The target is a response regulatory domain-containing protein from Lachnospiraceae.

Target sequence: MNSDLSDSIAEKTVSCLLIDDRQDKNWLVEVLKLFLYEEKEIELGCLNNEIDAINLAFDLGFRLIEIKPSLTRLKGTTKMLDLRKIMSSKEDSLFPFFFINIDDGIIADQYCGELLIYKKEKFDLITDILKRNNVKFHY

Starting minibinder sequence: QKTRKQFIKARQEQLEAVVKAAHEQAGRDYPGVNPDNLESASPMQMTELTNGNFLAALTARDKKTGREYEIRTKFPPYDYDA

All structures and binding effects described here are model predictions, and experiments might show something different.

In the first trial, the binder receives leucine in place of Arg11 and tyrosine in place of Gln45, and it is predicted to bind far worse than the starting design. Originally, Arg11 in helix 1 lies against target Gln110 and forms a salt bridge with target Glu114, while Gln45 in strand 2 hydrogen-bonds to target Ser15. The variant cannot be placed reliably on the target, so its contacts are unknown. Loss of the charge pair is a plausible cause, but the two replacements are not separated. The starting design remains the baseline.

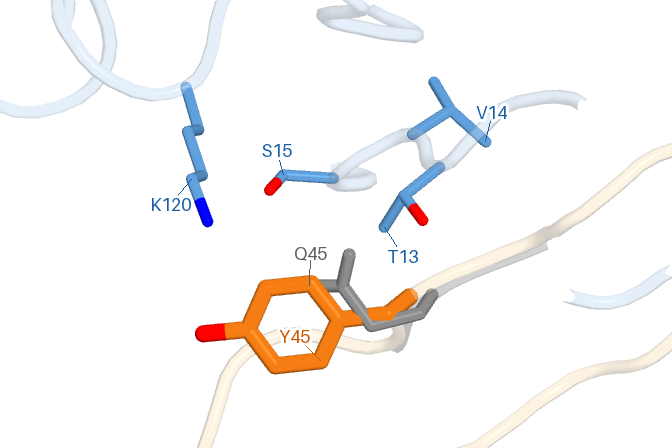
Tyrosine in place of binder Gln45 is shown with target Thr13, Val14, Ser15 and Lys120, with the old side chain gray, the new one orange and target residues blue. The close-ups each come from a single predicted structure, whose polar contacts are dashed; only those that persist from model to model count as bonds in the text.

Trial 2, histidine in place of Phe7 in the binder's helix 1, is computed to be favorable. Both rings rest against target Leu47 and Phe98, so the smaller, more polar histidine preserves the packing partners. Elsewhere, binder Tyr80 gains contact with target Leu71, while binder Gln45 and Met46 lose their packing against target Ser15 and Val14, respectively. These shifts do not clearly explain the gain. His7 is carried forward in the new baseline.

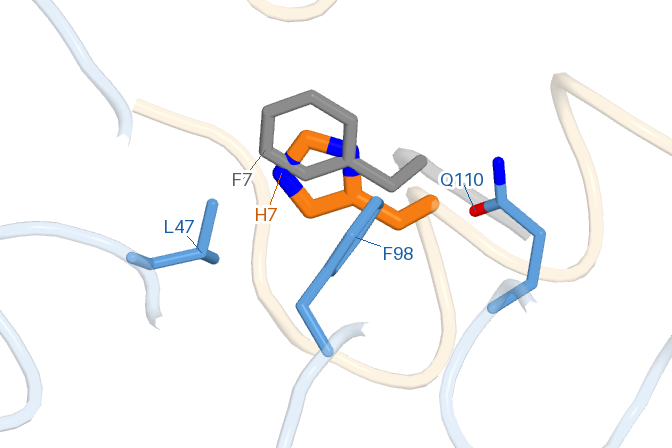
Histidine in place of binder Phe7 is shown with target Leu47, Phe98 and Gln110.

With lysine in place of Leu15, the binder of trial 3 is predicted to bind far worse. The helix 1 leucine makes a hydrophobic contact with target Leu18, which lysine gives up for a salt bridge with target Glu114. Binder Arg11 stops packing against that glutamate, and strand 2 loses side-chain contacts with target Thr13 and Cys16. The added charge pair apparently cannot compensate for the lost nonpolar contact and the disturbance around it, and Leu15 stays.

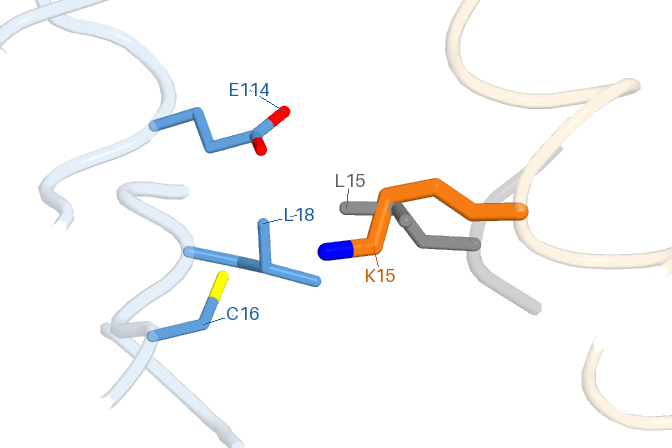
Lysine in place of binder Leu15 is shown with target Cys16, Leu18 and Glu114.

Trial 4 puts valine in place of binder Arg11 and is computed to be strongly unfavorable. Valine still touches target Gln110, but it has neither the reach nor the charge to pair with target Glu114. New contacts elsewhere, including one between binder Leu15 and that glutamate, do not make up the difference. Because this replacement is made alone, it suggests that the arginine's salt bridge matters, and the baseline keeps it.

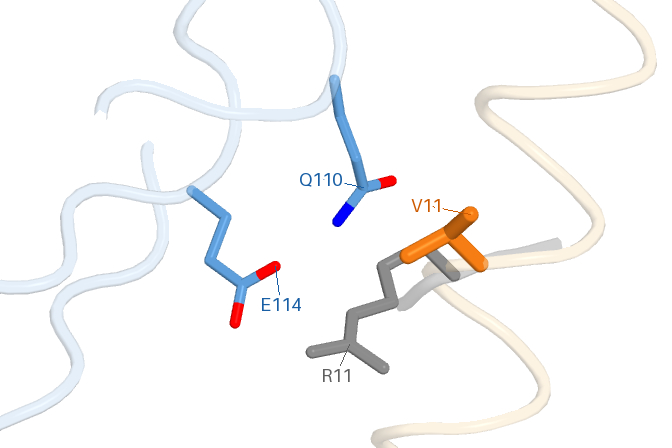
Valine in place of binder Arg11 is shown with target Gln110 and Glu114.

In trial 5, methionine in place of Gln45 and lysine in place of Glu48 give a binder predicted to bind far worse. Both positions lie in strand 2. Methionine keeps the glutamine's contact with target Thr13 and adds one with target Ser15. Glu48 only grazes target Ile9, whereas the lysine forms a main-chain hydrogen bond with target Glu11. Binder Tyr80 also gains contacts, so the modelled interface offers no evident reason for the decline. Neither replacement is kept.

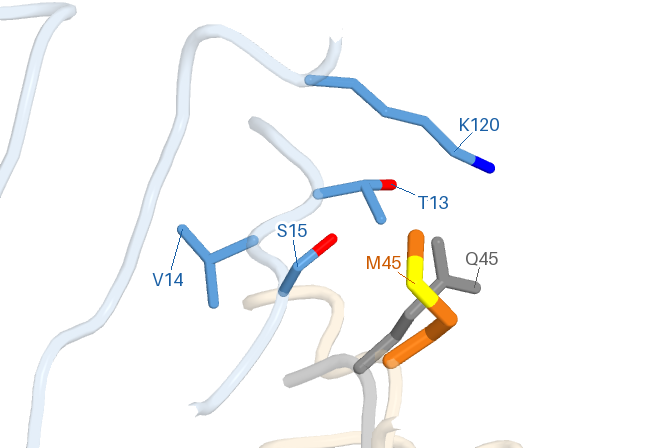
Methionine in place of binder Gln45 is shown with target Thr13, Val14, Ser15 and Lys120.

Serine in place of binder Thr50, in trial 6, is computed to be neutral. This loop threonine makes only glancing contact with target Ser8, and serine has no persistent partner. The threonine's extra methyl group seems to contribute little, and the baseline is unchanged.

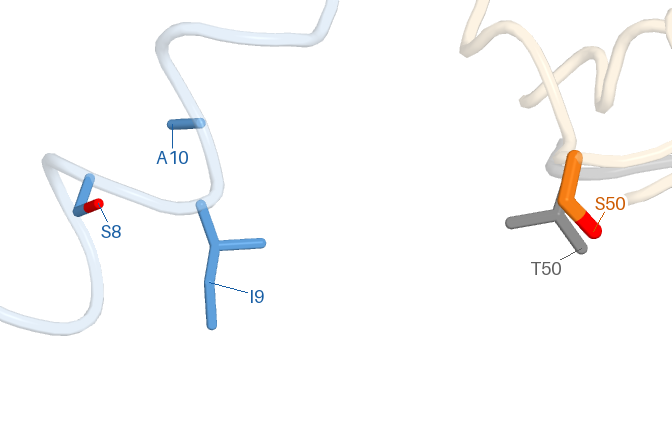
Serine in place of binder Thr50 is shown with target Ser8, Ile9 and Ala10.

Trial 7 combines methionine in place of Gln45 with asparagine in place of Glu48, and the binder is predicted to bind far worse. Methionine retains the contact with target Thr13, and asparagine lies against target Glu11 instead of brushing target Ile9, which leaves the result unexplained. The methionine shared with trial 5 hints that polar glutamine better suits the hydroxyl-bearing target Thr13 and Ser15, although neither trial isolates it. The pair is dropped.

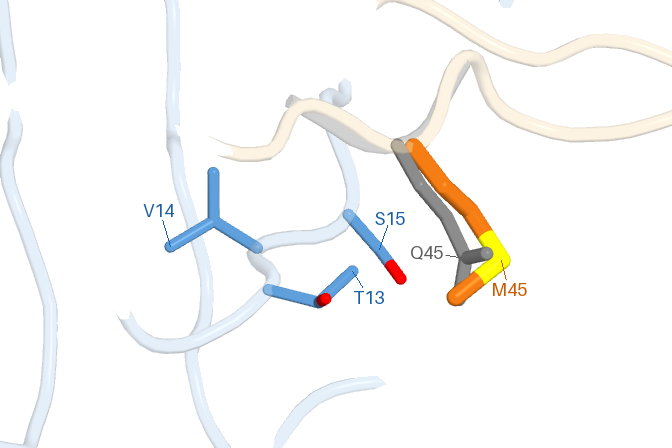
Methionine in place of binder Gln45 is shown with target Thr13, Val14 and Ser15.

In trial 8, threonine in place of binder Arg4 together with serine in place of binder Tyr78 is computed to be unfavorable. From helix 1, Arg4 forms a salt bridge with target Glu50, hydrogen-bonds to the backbone of target Pro96 and lies against target Tyr111. Threonine keeps the last contact and hydrogen-bonds to target Glu50 and Gln110, but loses the charge pair and the backbone bond. The loop residue Tyr78 skims target Phe98 and Gln110, while serine makes no lasting contact. The missing salt bridge may be responsible, though either replacement could contribute, and neither is retained.

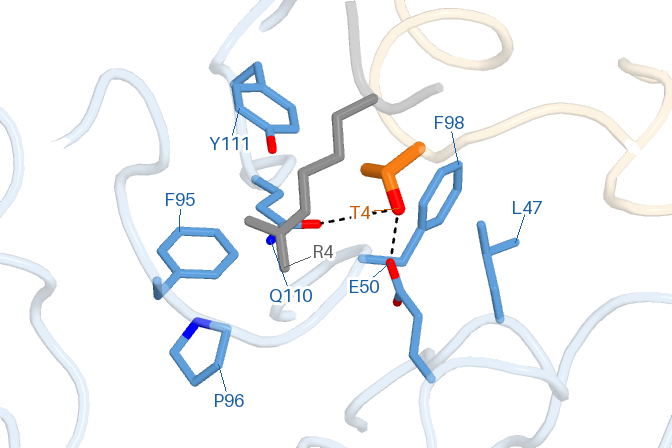
Threonine in place of binder Arg4 is shown with target residues including Glu50, Pro96, Phe98, Gln110 and Tyr111.

With arginine in place of Gln12, the binder of trial 9 is predicted to bind better. The helix 1 glutamine has no stable contact with the target. Arginine extends along target Leu18, hydrogen-bonds to the backbones of target Ile19 and Gly113, and forms a salt bridge with target Asp20. Its long aliphatic stem and charged, hydrogen-donating tip appear well matched to this mixture of nonpolar surface, carbonyls and carboxylate. Arg12 joins His7 in the baseline.

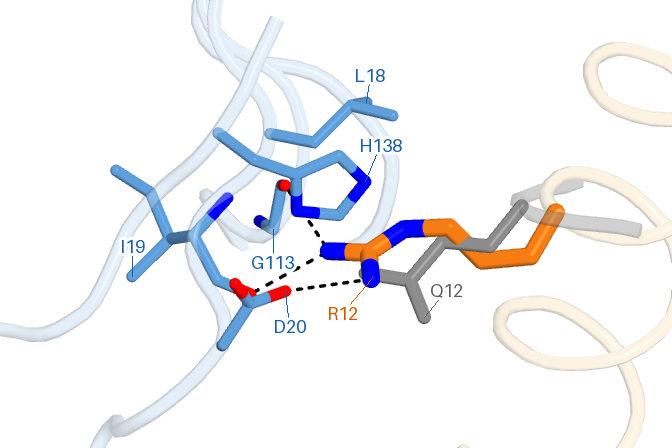
Arginine in place of binder Gln12 is shown with target Leu18, Ile19, Asp20, Gly113 and His138.

Trial 10, leucine in place of binder Met44, leaves predicted binding about the same. At this loop position, either residue forms a backbone-to-backbone hydrogen bond with target Cys16. That bond involves no side-chain atoms, which probably explains the tolerance. Met44 stays.

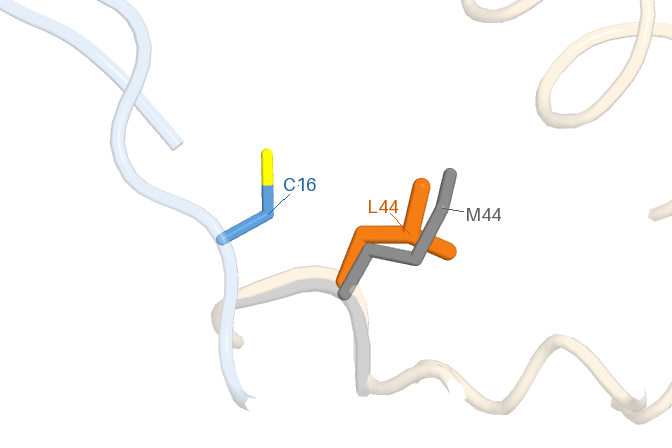
Leucine in place of binder Met44 is shown with target Cys16.

Aspartate in place of binder Tyr80, in trial 11, is computed to be neutral. The loop tyrosine sits against target Leu71 and Phe98. Aspartate touches both, and adds a salt bridge with target Lys68 and a hydrogen bond from its backbone to target Ser70. These polar gains may be offset by the cost of putting a charge beside hydrophobic residues. The baseline retains Tyr80.

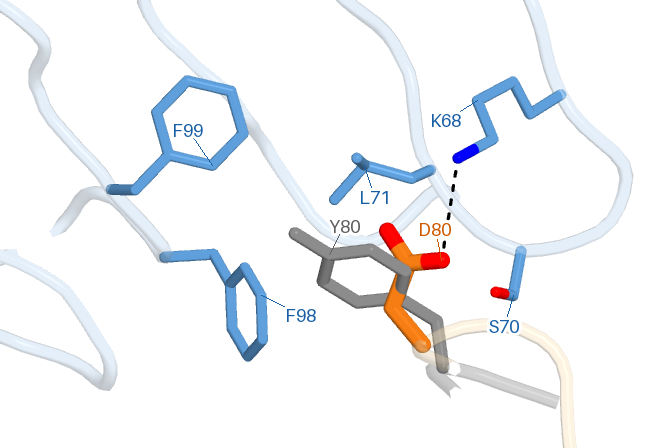
Aspartate in place of binder Tyr80 is shown with target Lys68, Ser70, Leu71, Phe98 and Phe99.

Trial 12 introduces methionine in place of binder Pro43 and phenylalanine in place of binder Thr47, a combination computed to be strongly unfavorable. Methionine keeps the loop proline's contacts with target Phe123 and Tyr139 and also reaches target Ser15. In strand 2, phenylalanine meets target Ile9 and Thr13, but loses the threonine's hydrogen bond to the latter and its contact with target Glu11. Binder Leu15 also parts from target Leu18. The lost hydroxyl or the loss of proline's rigidity could each matter, and both replacements are discarded.

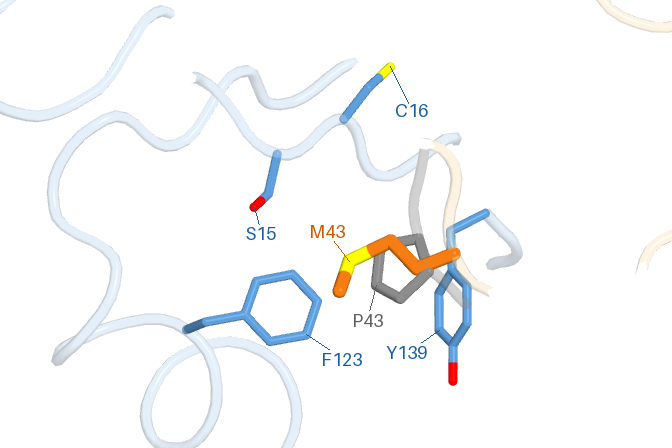
Methionine in place of binder Pro43 is shown with target Ser15, Cys16, Phe123 and Tyr139.

In trial 13, the binder carries glutamine in place of Ser40 and alanine in place of Ile71, and it is predicted to bind better. Ser40 in strand 1 scarcely reaches target Tyr139, whereas the longer glutamine settles against it. Position 71 in strand 4 has no sustained target contact with either side chain. The added packing is a possible explanation, but an indirect effect of alanine on the binder's fold cannot be excluded. Both replacements enter the baseline.

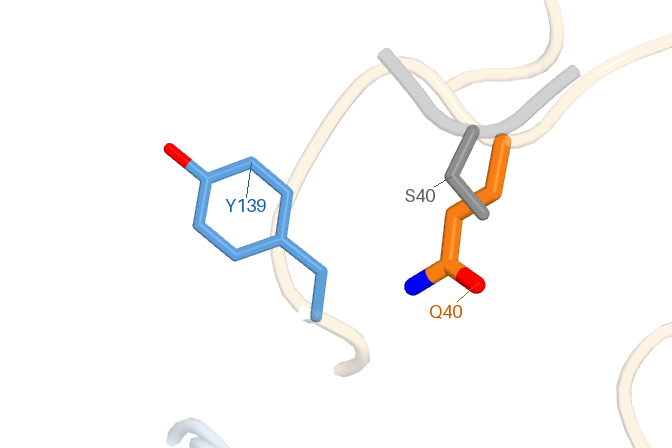
Glutamine in place of binder Ser40 is shown with target Tyr139.

Isoleucine in place of binder Met46, in trial 14, makes no appreciable difference to predicted binding. This strand 2 position keeps its main-chain hydrogen bond with target Val14, although the shorter, branched side chain loses methionine's contacts with target Cys16 and Leu116. The preserved backbone pairing, perhaps helped by a hydrogen bond from binder Gln45 to target Ser15, seems sufficient. The baseline is unchanged.

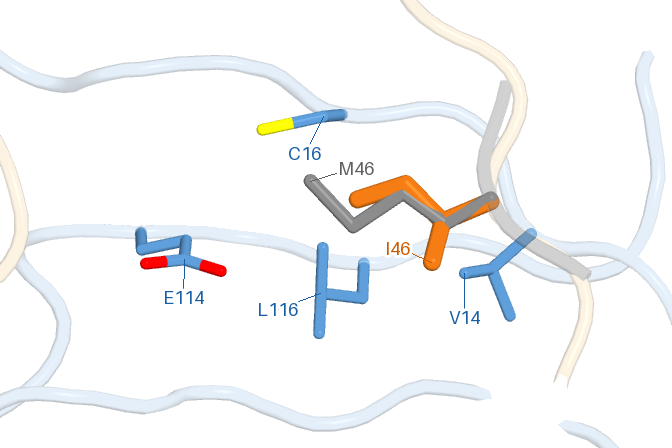
Isoleucine in place of binder Met46 is shown with target Val14, Cys16, Glu114 and Leu116.

Trial 15 puts methionine in place of binder Glu48 and is computed to be neutral. In the current baseline, the glutamate sits near the similarly charged target Glu11. Methionine removes that apparent repulsion, rests against the same residue and forms a main-chain hydrogen bond with target Ala10. The contacts do not explain why no benefit follows, and Glu48 remains.

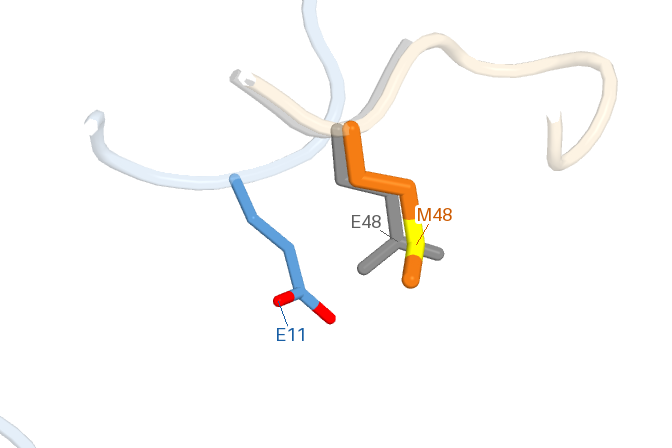
Methionine in place of binder Glu48 is shown with target Glu11.

With phenylalanine in place of Met46, the binder of trial 16 is predicted to bind about as well as the baseline. The backbone bond to target Val14 and the packing against target Cys16 and Leu116 persist, and the new side chain also touches that valine. The site appears to accept hydrophobic residues of several shapes without rewarding extra bulk, and Met46 is kept.

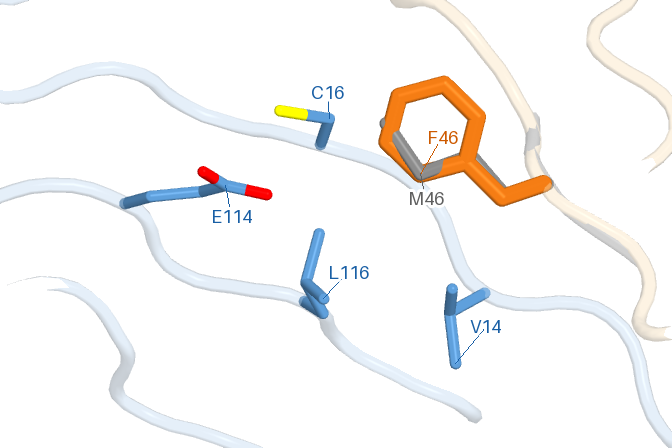
Phenylalanine in place of binder Met46 is shown with target Val14, Cys16, Glu114 and Leu116.

In trial 17, tyrosine in place of binder Arg11 together with tyrosine in place of binder Met46 is computed to be strongly unfavorable. Tyr11 touches target Tyr111 instead of Gln110, and offers target Glu114 a hydrogen bond where arginine forms a salt bridge. Tyr46 keeps the backbone bond and lies against target Val14 and Leu116, but loses target Cys16. Given trial 4 and the earlier tolerance at position 46, the lost charge is the likelier cause, though neither tyrosine is tested alone. The baseline stands.

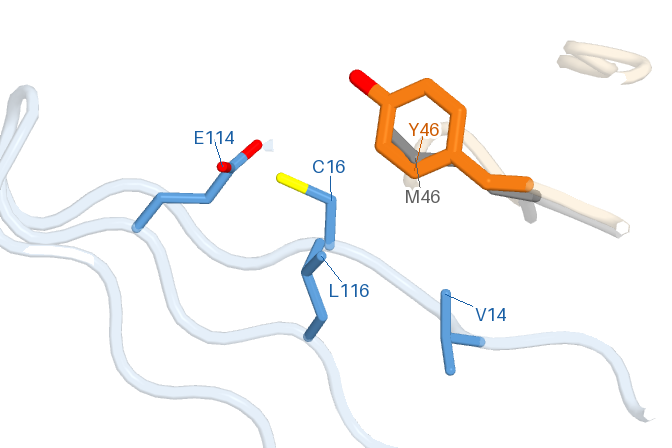
Tyrosine in place of binder Met46 is shown with target Val14, Cys16, Glu114 and Leu116.

The highest-ranked variant is that of trial 13, which carries His7, Arg12, Gln40 and Ala71. Its interface is modelled with confidence, and it is predicted to bind far better than the starting design.

Final sequence: QKTRKQHIKARREQLEAVVKAAHEQAGRDYPGVNPDNLEQASPMQMTELTNGNFLAALTARDKKTGREYEARTKFPPYDYDA

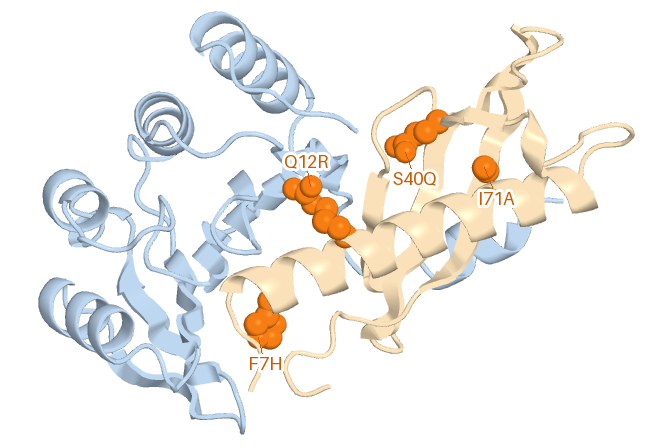
The whole final complex is shown with the target pale blue, the binder pale orange and the side chains that differ from the start as orange spheres.

For this target, the predictions favor a binder helix with long, positively charged side chains: Arg4, Arg11 and Arg12, paired respectively with target Glu50, Glu114 and Asp20. Single replacements support this at positions 11 and 12, while the case for Arg4 is less direct. On the same helix, they favor histidine at position 7 against target Leu47 and Phe98, and nonpolar leucine at position 15 against target Leu18.

Elsewhere, the favored binder pairs its backbone at positions 44 and 46 with target Cys16 and Val14, with some freedom in the choice of hydrophobic side chain. It keeps Pro43 against target Phe123 and Tyr139 and the polar Gln45 and Thr47 beside target Thr13, and it combines Gln40 with Ala71, although these preferences all rest on paired replacements. Single replacements at binder positions 48, 50 and 80 bring no computed gain. The predictions argue against removing the helix's salt bridges, putting lysine at position 15, or assuming that additional contacts alone mean tighter binding.